The target is a DUF2845 domain-containing protein from Pseudomonas.

Target sequence: MTTSFTLRVLLGVGLLSLTCAAQASSLRCGSQLISVGDRAFEVQQKCGVPVSQDVIGSKETFNSTYRRSEEVRVEEWIYGPDHGMYQYLRFEGGRLVRIDSQRQR

Starting nanobody, numbered sequentially along the chain: QVQLQESGGGLVQAGGSLRLSCAASGSVSRILGTGWYRQAPGKQRELLASITNNGYAMYADSVKDRFTISRDNAKNTVYLQINSLKPEDTAVYYCNSMVRLYSGSAKQYWGQGTQVTVSS

Folding the sequences together gives this model.
């Protein structure tokens, strides 16, 4: 009885599924972990100065404390490449809202 | 490949000011940005300010009204102006640069640090 073949197939599928994830809720920077919801400053403290940091726009949001709309900054930070992968981090109003991993083209 | 040397620390009275310098040498054209950190005894190292090579600056909330980061490209030097100093600002101050390697990866490089001591 050979369990080796079944294990290889399961591991192969599992690895492909992990490598196909384009969006994550967290990212490891060395021994540190950042997560969606973290403040922009905390991200830079853990991951260092990004390779690229740009204001890419603004977003209108409602501030319930002052009961009015506010314009918040939207930033994109890029980390990497590391082993051919870039990490694209979207910040809205100074909070990390999205992590996208993409292979270097 | 890149070496960083901090200077400008010392002993200063509360309310005083210092300008810290982070001079870079080596493959300086590959530096993508520089940050200033500090570490007090028994505390974690904390980021204070950073500046990218396109001029984007970011500051910790605790220091944004008192500290200013700037860059002199002709001297390959990043400065941290630290004003209205308080005893709690006493720490070793470090600079760190993100550098793009020829391999295509990016790596952080640290200086040795400069001591800032604020007397009350």
């Amino acid at each position: 009885m050979t369990t080796s073949f079944t294990l290889r197939v399961l591991l192969g599928v599992g690895l492909l599924s992990l490598t196909c994830a384009a969006q994550a809720s967290s990212l490891r920077c060395g021994s540190q972990l950042i997560s969606v919801g973290d403040r922009a400053f905390e991200v830079q403290q853990k991951c260092g100065v990004p390779v690229s940091q740009d204001v890419i726009g603004s977003k209108e949001t409602f501030n319930s404390t002052y009961r009015r709309s506010e314009e918040v900054r939207v930033e994109e930070w890029i980390y990497g490449p590391d082993h051919g992968m870039y990490q694209y981090l979207r910040f809205e109003g100074g909070r990390l809202v999205r992590i996208d991993s993409q292979r270097q083209r | 490949q890149v070496q960083l040397q901090e200077s400008g620390g010392g002993l200063v009275q509360a309310g005083g000011s210092l300008r810290l310098s982070c001079a870079a040498s080596g493959s300086v054209s590959r530096i993508l940005g520089t940050g200033w950190y500090r570490q007090a005894p028994g505390k974690q190292r904390e980021l204070l300010a950073s500046i990218t090579n396109n001029g984007y600056a970011m500051y910790a909330d605790s220091v944004k009204d008192r500290f200013t980061i700037s860059r002199d490209n002709a001297k390959n030097t990043v400065y941290l102006q630290i004003n209205s100093l308080k005893p709690e600002d006493t720490a070793v101050y470090y600079c760190n640069s993100m550098v793009r390697l020829y391999s295509g990866s990016a790596k952080q490089y640290w200086g040795q640090g400069t001591q800032v001591t604020v007397s009350s």

All structures and changes in binding described here are predictions, not measurements.

The first candidate makes four edits to the nanobody: N54→S, Y56→I, M98→I and R100→Y. In CDR2, Y56 rests against the target's Q53 and D54 and hydrogen-bonds to its V55 backbone, with N54 at the fringe of that patch. In CDR3, M98 lies against target G48 and V49, while R100 skims the surface near P81. The combination is predicted to be strongly deleterious, leaving no reliable binding pose. Isoleucine cannot make Y56's side-chain hydrogen bond, which may contribute.

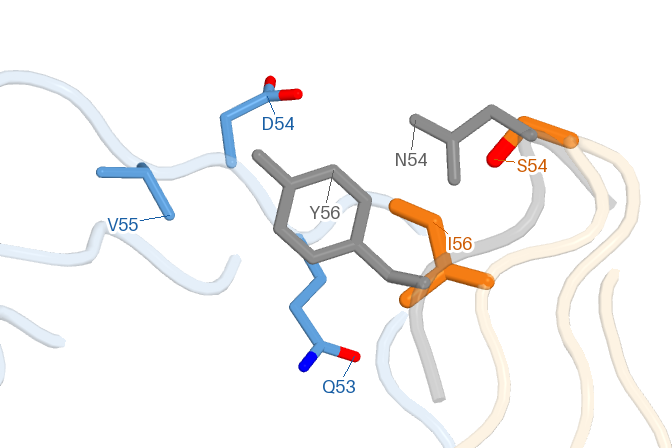
Y56→I and N54→S near target Q53, D54 and V55, with old side chains gray, new ones orange and target residues blue. Each close-up shows one of several predicted models, with close polar atoms joined by dashes; the text follows the consensus of the predictions, so the two can differ.

Next come L32→Y in CDR1, where leucine sits against target V51, and A106→V in CDR3, where alanine only grazes V51, G80 and P81. This pair is expected to enhance affinity and becomes the parent sequence. Y32 keeps the V51 contact, and V106 meets P81, plausibly because the larger nonpolar group reaches the proline ring. The binder's framework contacts also shift: R45 loses a hydrogen bond to target Q45, while Y37 gains one to the Q44 backbone.

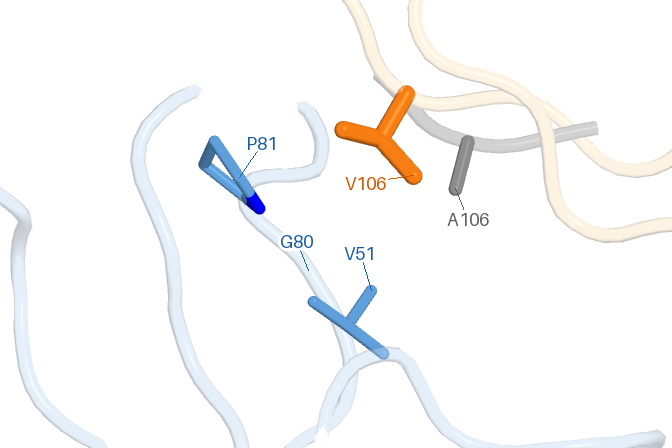
A106→V beside target V51, G80 and P81.

Another candidate combines V28→I, Y32→L, A57→T and V106→I. Positions 28 and 57 have no lasting target contact, whereas Y32 and V106 touch target V51 and P81, respectively. A large reduction in affinity is expected, and the model cannot place the binder with confidence. The starting design accommodated L32, so that reversion alone is an incomplete explanation.

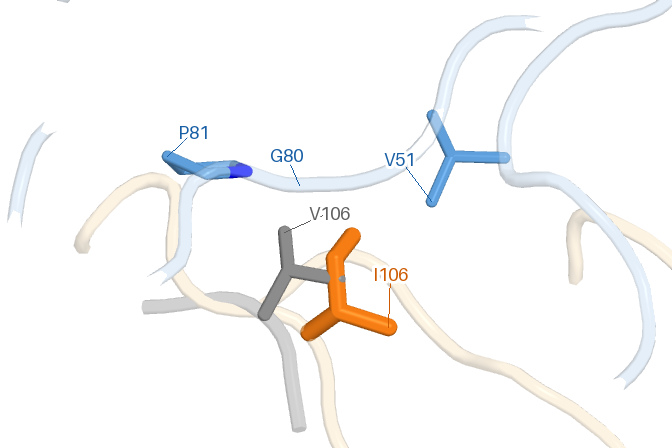
V106→I with target V51, G80 and P81.

M58→W changes a single CDR2 residue, one nestled against target A40, F41 and W77. It is predicted to be highly deleterious, with no dependable pose. This hydrophobic patch probably accepts a flexible methionine more readily than a bulky, rigid indole.

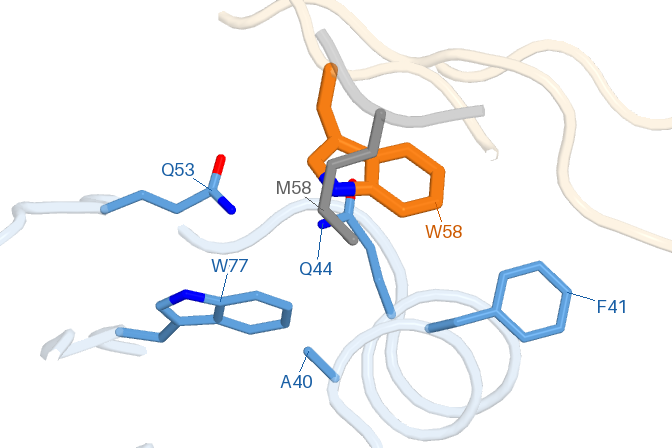
M58→W among target A40, F41, Q44, Q53 and W77.

Y32→W, G35→R, S50→R and Y59→H are tried together. Y32 contacts target V51, S50 hydrogen-bonds to Q44, and G35 and Y59 brush V49 and F41, respectively. The set is expected to reduce affinity sharply, and no convincing complex emerges. Two arginines replacing very small residues could crowd the interface, though neither is tested alone.

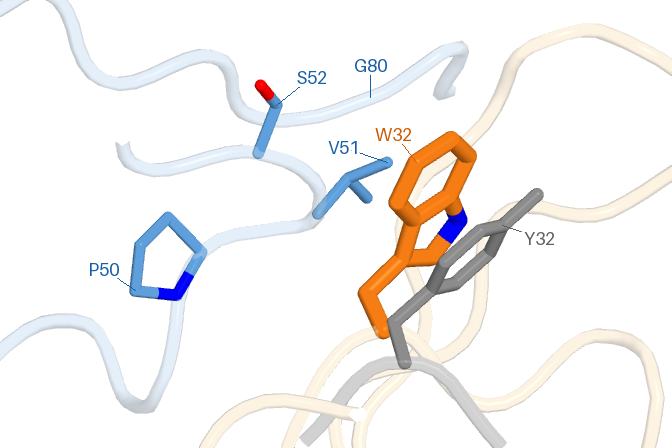
Y32→W, overlaid on the parent's pose, near target P50, V51, S52 and G80.

M98→N replaces a methionine that now makes only glancing contact with target C47, V49, V51 and Y79. The edit is predicted to be deleterious. Yet N98 hydrogen-bonds to the backbone of V49 and P50 and lies against V51, while the binder's Y37 shifts its packing from Q45 to V49. These contacts don't explain the loss, but the new bonds may not repay the cost of taking an amide out of water.

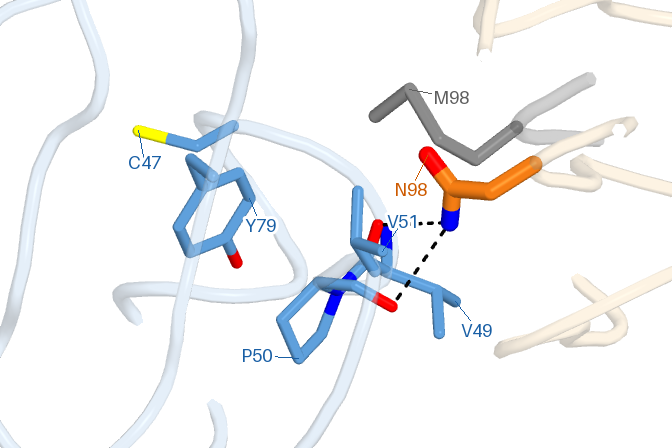
M98→N with target C47, V49, P50, V51 and Y79.

In CDR2, S50→V and Y56→T replace the serine bonded to target Q44 and a tyrosine that only skims Q53 in this parent. Affinity is expected to be greatly reduced, and the pose becomes uncertain. Valine has no hydroxyl to offer Q44, a plausible cause that cannot be separated from the edit at 56.

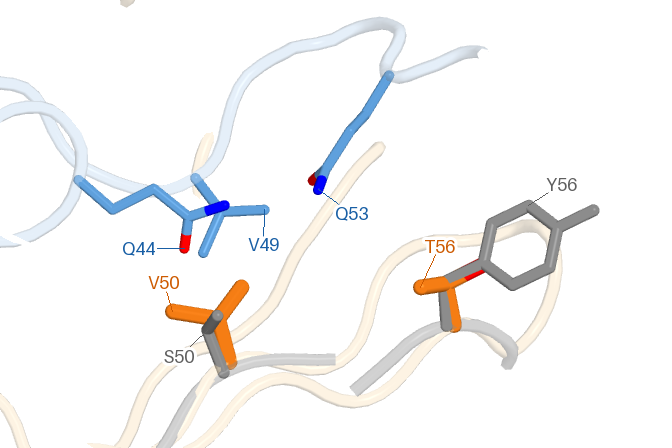
S50→V and Y56→T, overlaid on the parent's pose, near target Q44, V49 and Q53.

Y32→L is then paired with V99→I. The tyrosine leans on target V51, and the valine has no steady partner. This candidate is predicted to be strongly deleterious and yields no trustworthy pose. Leucine may cover V51 less well than tyrosine does, or the isoleucine may disturb CDR3.

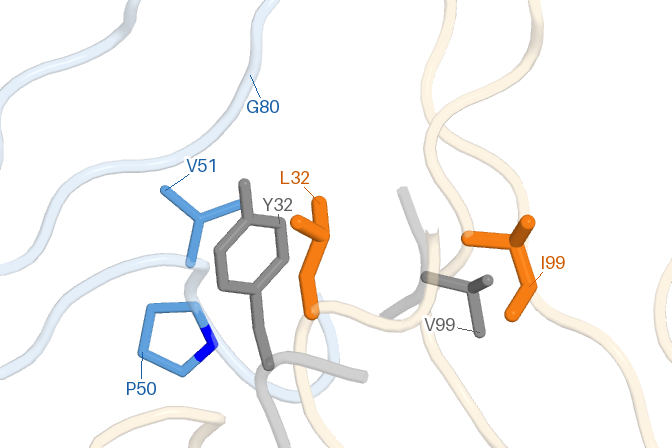
Y32→L and V99→I with target P50, V51 and G80.

M58→S and V106→Y alter two separate patches: the methionine's contact with target A40, F41 and W77, and the valine's with P81. Together they are expected to reduce affinity severely, with no settled binding mode. Serine probably leaves the first patch uncovered, and tyrosine may be too large for the second.

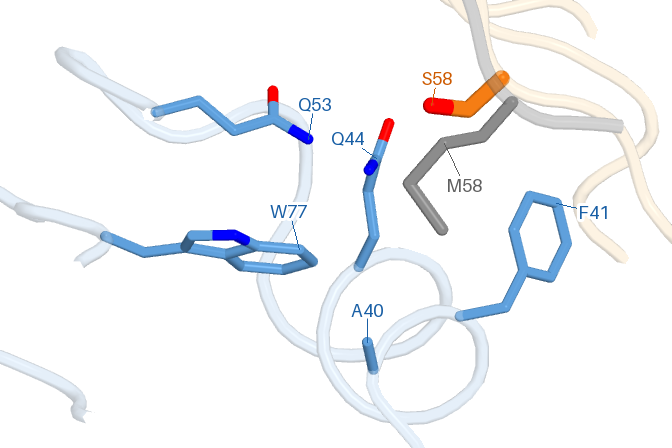
M58→S beside target A40, F41, Q44, Q53 and W77.

The next candidate carries M58→N, Y59→V, M98→W and V106→L. M58 and V106 occupy those same patches, while Y59 lightly touches target F41 and M98 the area around V49. The predicted effect is heavily deleterious, and the binder's position is unresolved. A polar amide seems a poor partner for F41 and W77, although any of the edits could be responsible.

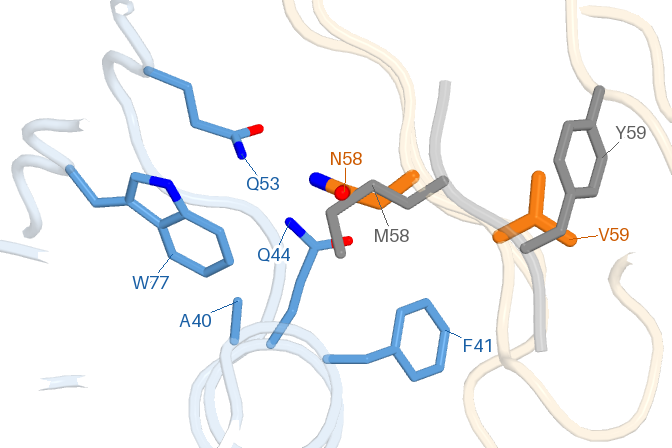
M58→N and Y59→V near target A40, F41, Q44, Q53 and W77.

Y32→N, T34→V, M58→L and V106→A change the residues contacting target V51, V49 (faintly), the F41 patch and P81, in that order. They are expected to reduce affinity, though a pose survives. L58 holds F41 but loses its close contact with A40 and W77, and N32 and A106 only graze the target. V34 stays marginal. The thinner packing likely outweighs gains such as a hydrogen bond from the binder's Y56 to target E75.

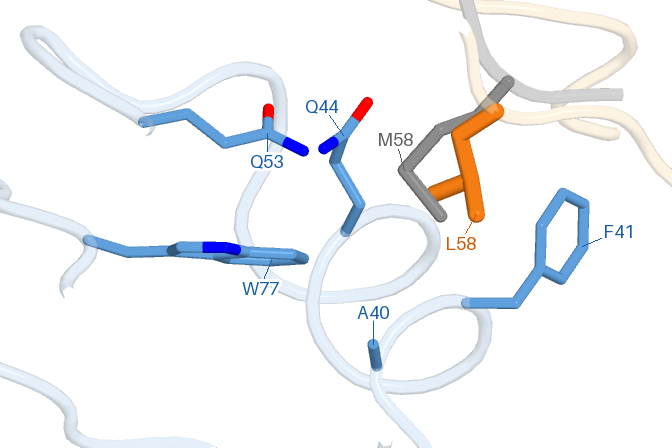
M58→L with target A40, F41, Q44, Q53 and W77.

Y32→F, S50→I, I51→D and Y56→L form another set. Y32 rests on target V51 and S50 bonds to Q44, while I51 and Y56 are just within reach of V49 and Q53. The candidate is predicted to be very deleterious, with no credible pose. The S50 hydroxyl is again missing, and aspartate at 51 puts a charge where nanobodies usually bury a hydrophobic side chain.

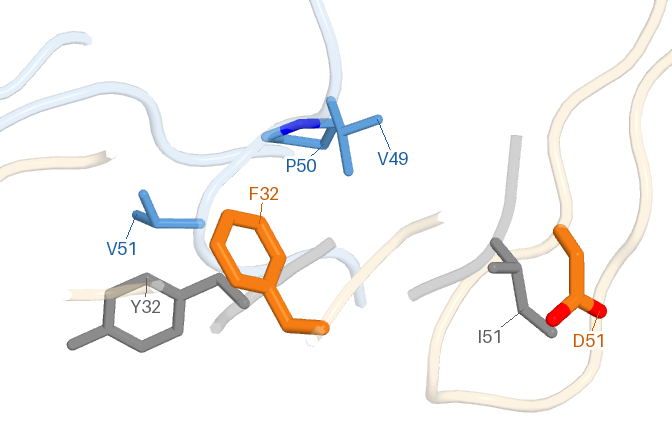
Y32→F and I51→D near target V49, P50 and V51.

R30→I edits a CDR1 residue with no stable target contact. It is expected to enhance affinity greatly, and is carried into the parent sequence. I30 makes no stable contact either. Elsewhere, the binder's L47 gains a backbone hydrogen bond to target Q45 and M98 settles against V49, while T52 draws away from Q53. The effect appears indirect, perhaps through loop shape or the removal of a positive charge.

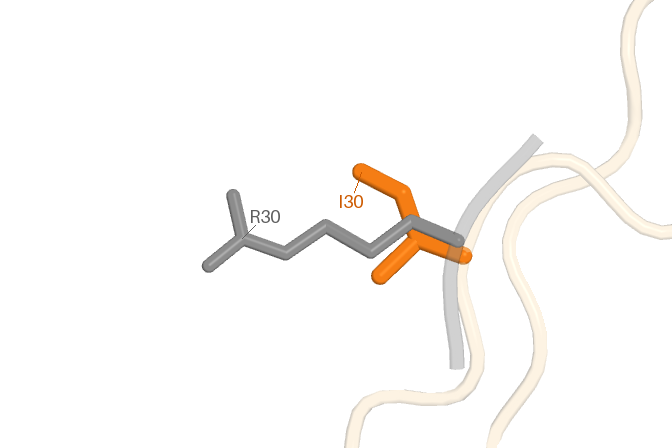
R30→I, with no target residue close enough to draw.

T34→D, N54→Q, M98→S and Q108→Y follow. T34 brushes target V49, N54 has no regular partner, M98 lies against V49 and Y79, and Q108 hydrogen-bonds to the C47 backbone. The group is predicted to be beneficial, and all four edits are kept. S98 and Y108 both hydrogen-bond to the V49 backbone, and the tyrosine spreads across G48, V49 and Y79. The binder's K107 gains a salt bridge to target D82, although V106 loosens against P81. D34 and Q54 remain peripheral. A small serine may leave room for the ring, but no edit can be credited alone.

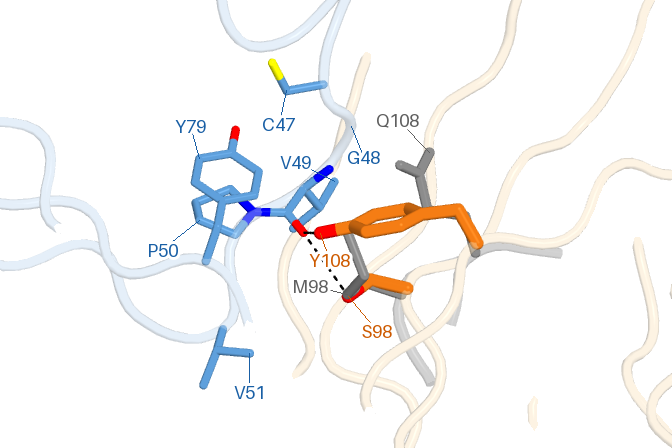
Q108→Y and M98→S along target C47, G48, V49, P50, V51 and Y79.

T52→N, N96→L, K107→R and Y108→S are combined next. T52 skims target V49 and Q53, N96 skims G48, K107 pairs with D82, and Y108 covers G48, V49 and Y79. The result is predicted to be neutral, so the parent sequence stays. R107 preserves the salt bridge, L96 remains marginal, and S108 gives up the ring's contacts. A new hydrogen bond from N52 to target Q53 may help offset that loss.

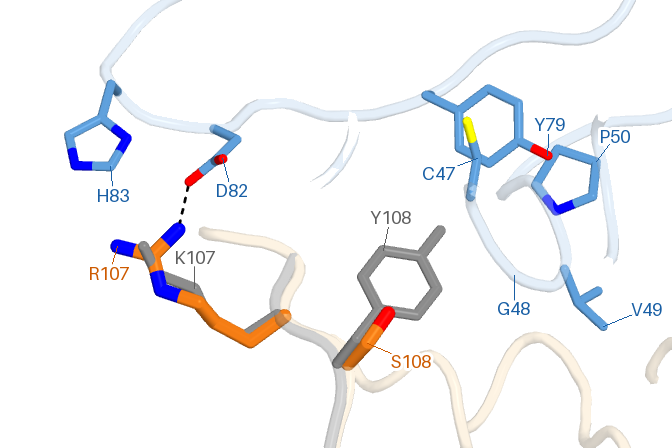
Y108→S and K107→R with target C47, G48, V49, P50, Y79, D82 and H83.

D34→Y replaces a CDR1 aspartate in faint contact with target V49. This edit is expected to reduce affinity. Y34 adds no firmer contact, while the binder's S98 loses its packing against V49 and Y108 its packing against Y79. The ring probably unsettles these CDR3 residues.

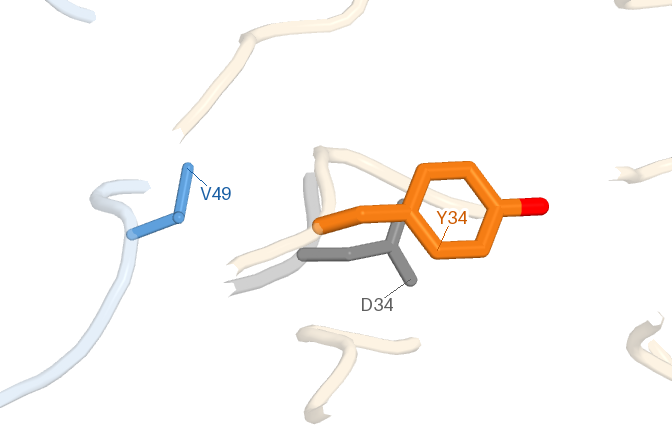
D34→Y beside target V49.

The best design overall carries R30→I, L32→Y, T34→D, N54→Q, M98→S, A106→V and Q108→Y. It has a confidently modelled interface and is expected to enhance affinity greatly over the starting nanobody.

Final sequence: QVQLQESGGGLVQAGGSLRLSCAASGSVSIIYGDGWYRQAPGKQRELLASITNQGYAMYADSVKDRFTISRDNAKNTVYLQINSLKPEDTAVYYCNSSVRLYSGSVKYYWGQGTQVTVSS

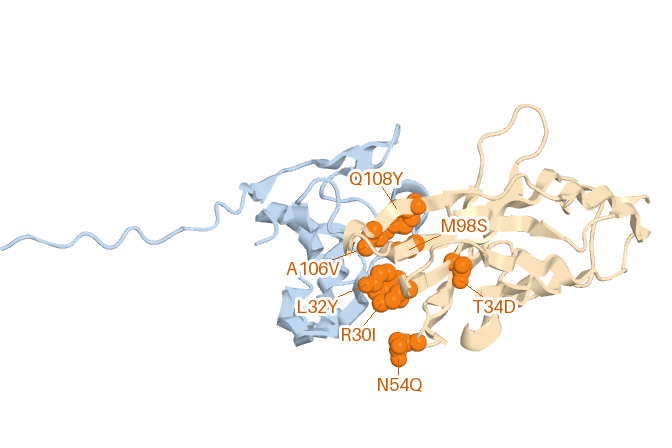
The final complex, with the target pale blue, the binder pale orange and side chains that differ from the start shown as orange spheres.

Against this target, the predictions favor hydrophobic cover for the helix residue F41, supplied by the binder's L47, M58 and A60. Methionine is preferred at 58, where tryptophan alone abolishes the modelled pose. Nearby, target Q44 and Q45 take hydrogen bonds from the binder's Y37, L47 backbone and S50. Every candidate replacing S50 loses its pose, though always alongside other edits.

Around target V49 and V51, the predictions favor tyrosine at binder position 32, a compact valine at 106, and serine at 98 with tyrosine at 108, the last apparently replaceable when other edits accompany it. Y56 rests against target Q53, and either lysine or arginine at 107 pairs with D82. Away from the contacts, isoleucine is strongly preferred to arginine at 30. The models argue against tyrosine at 34 and asparagine at 98, where extra hydrogen bonds do not bring better predicted binding.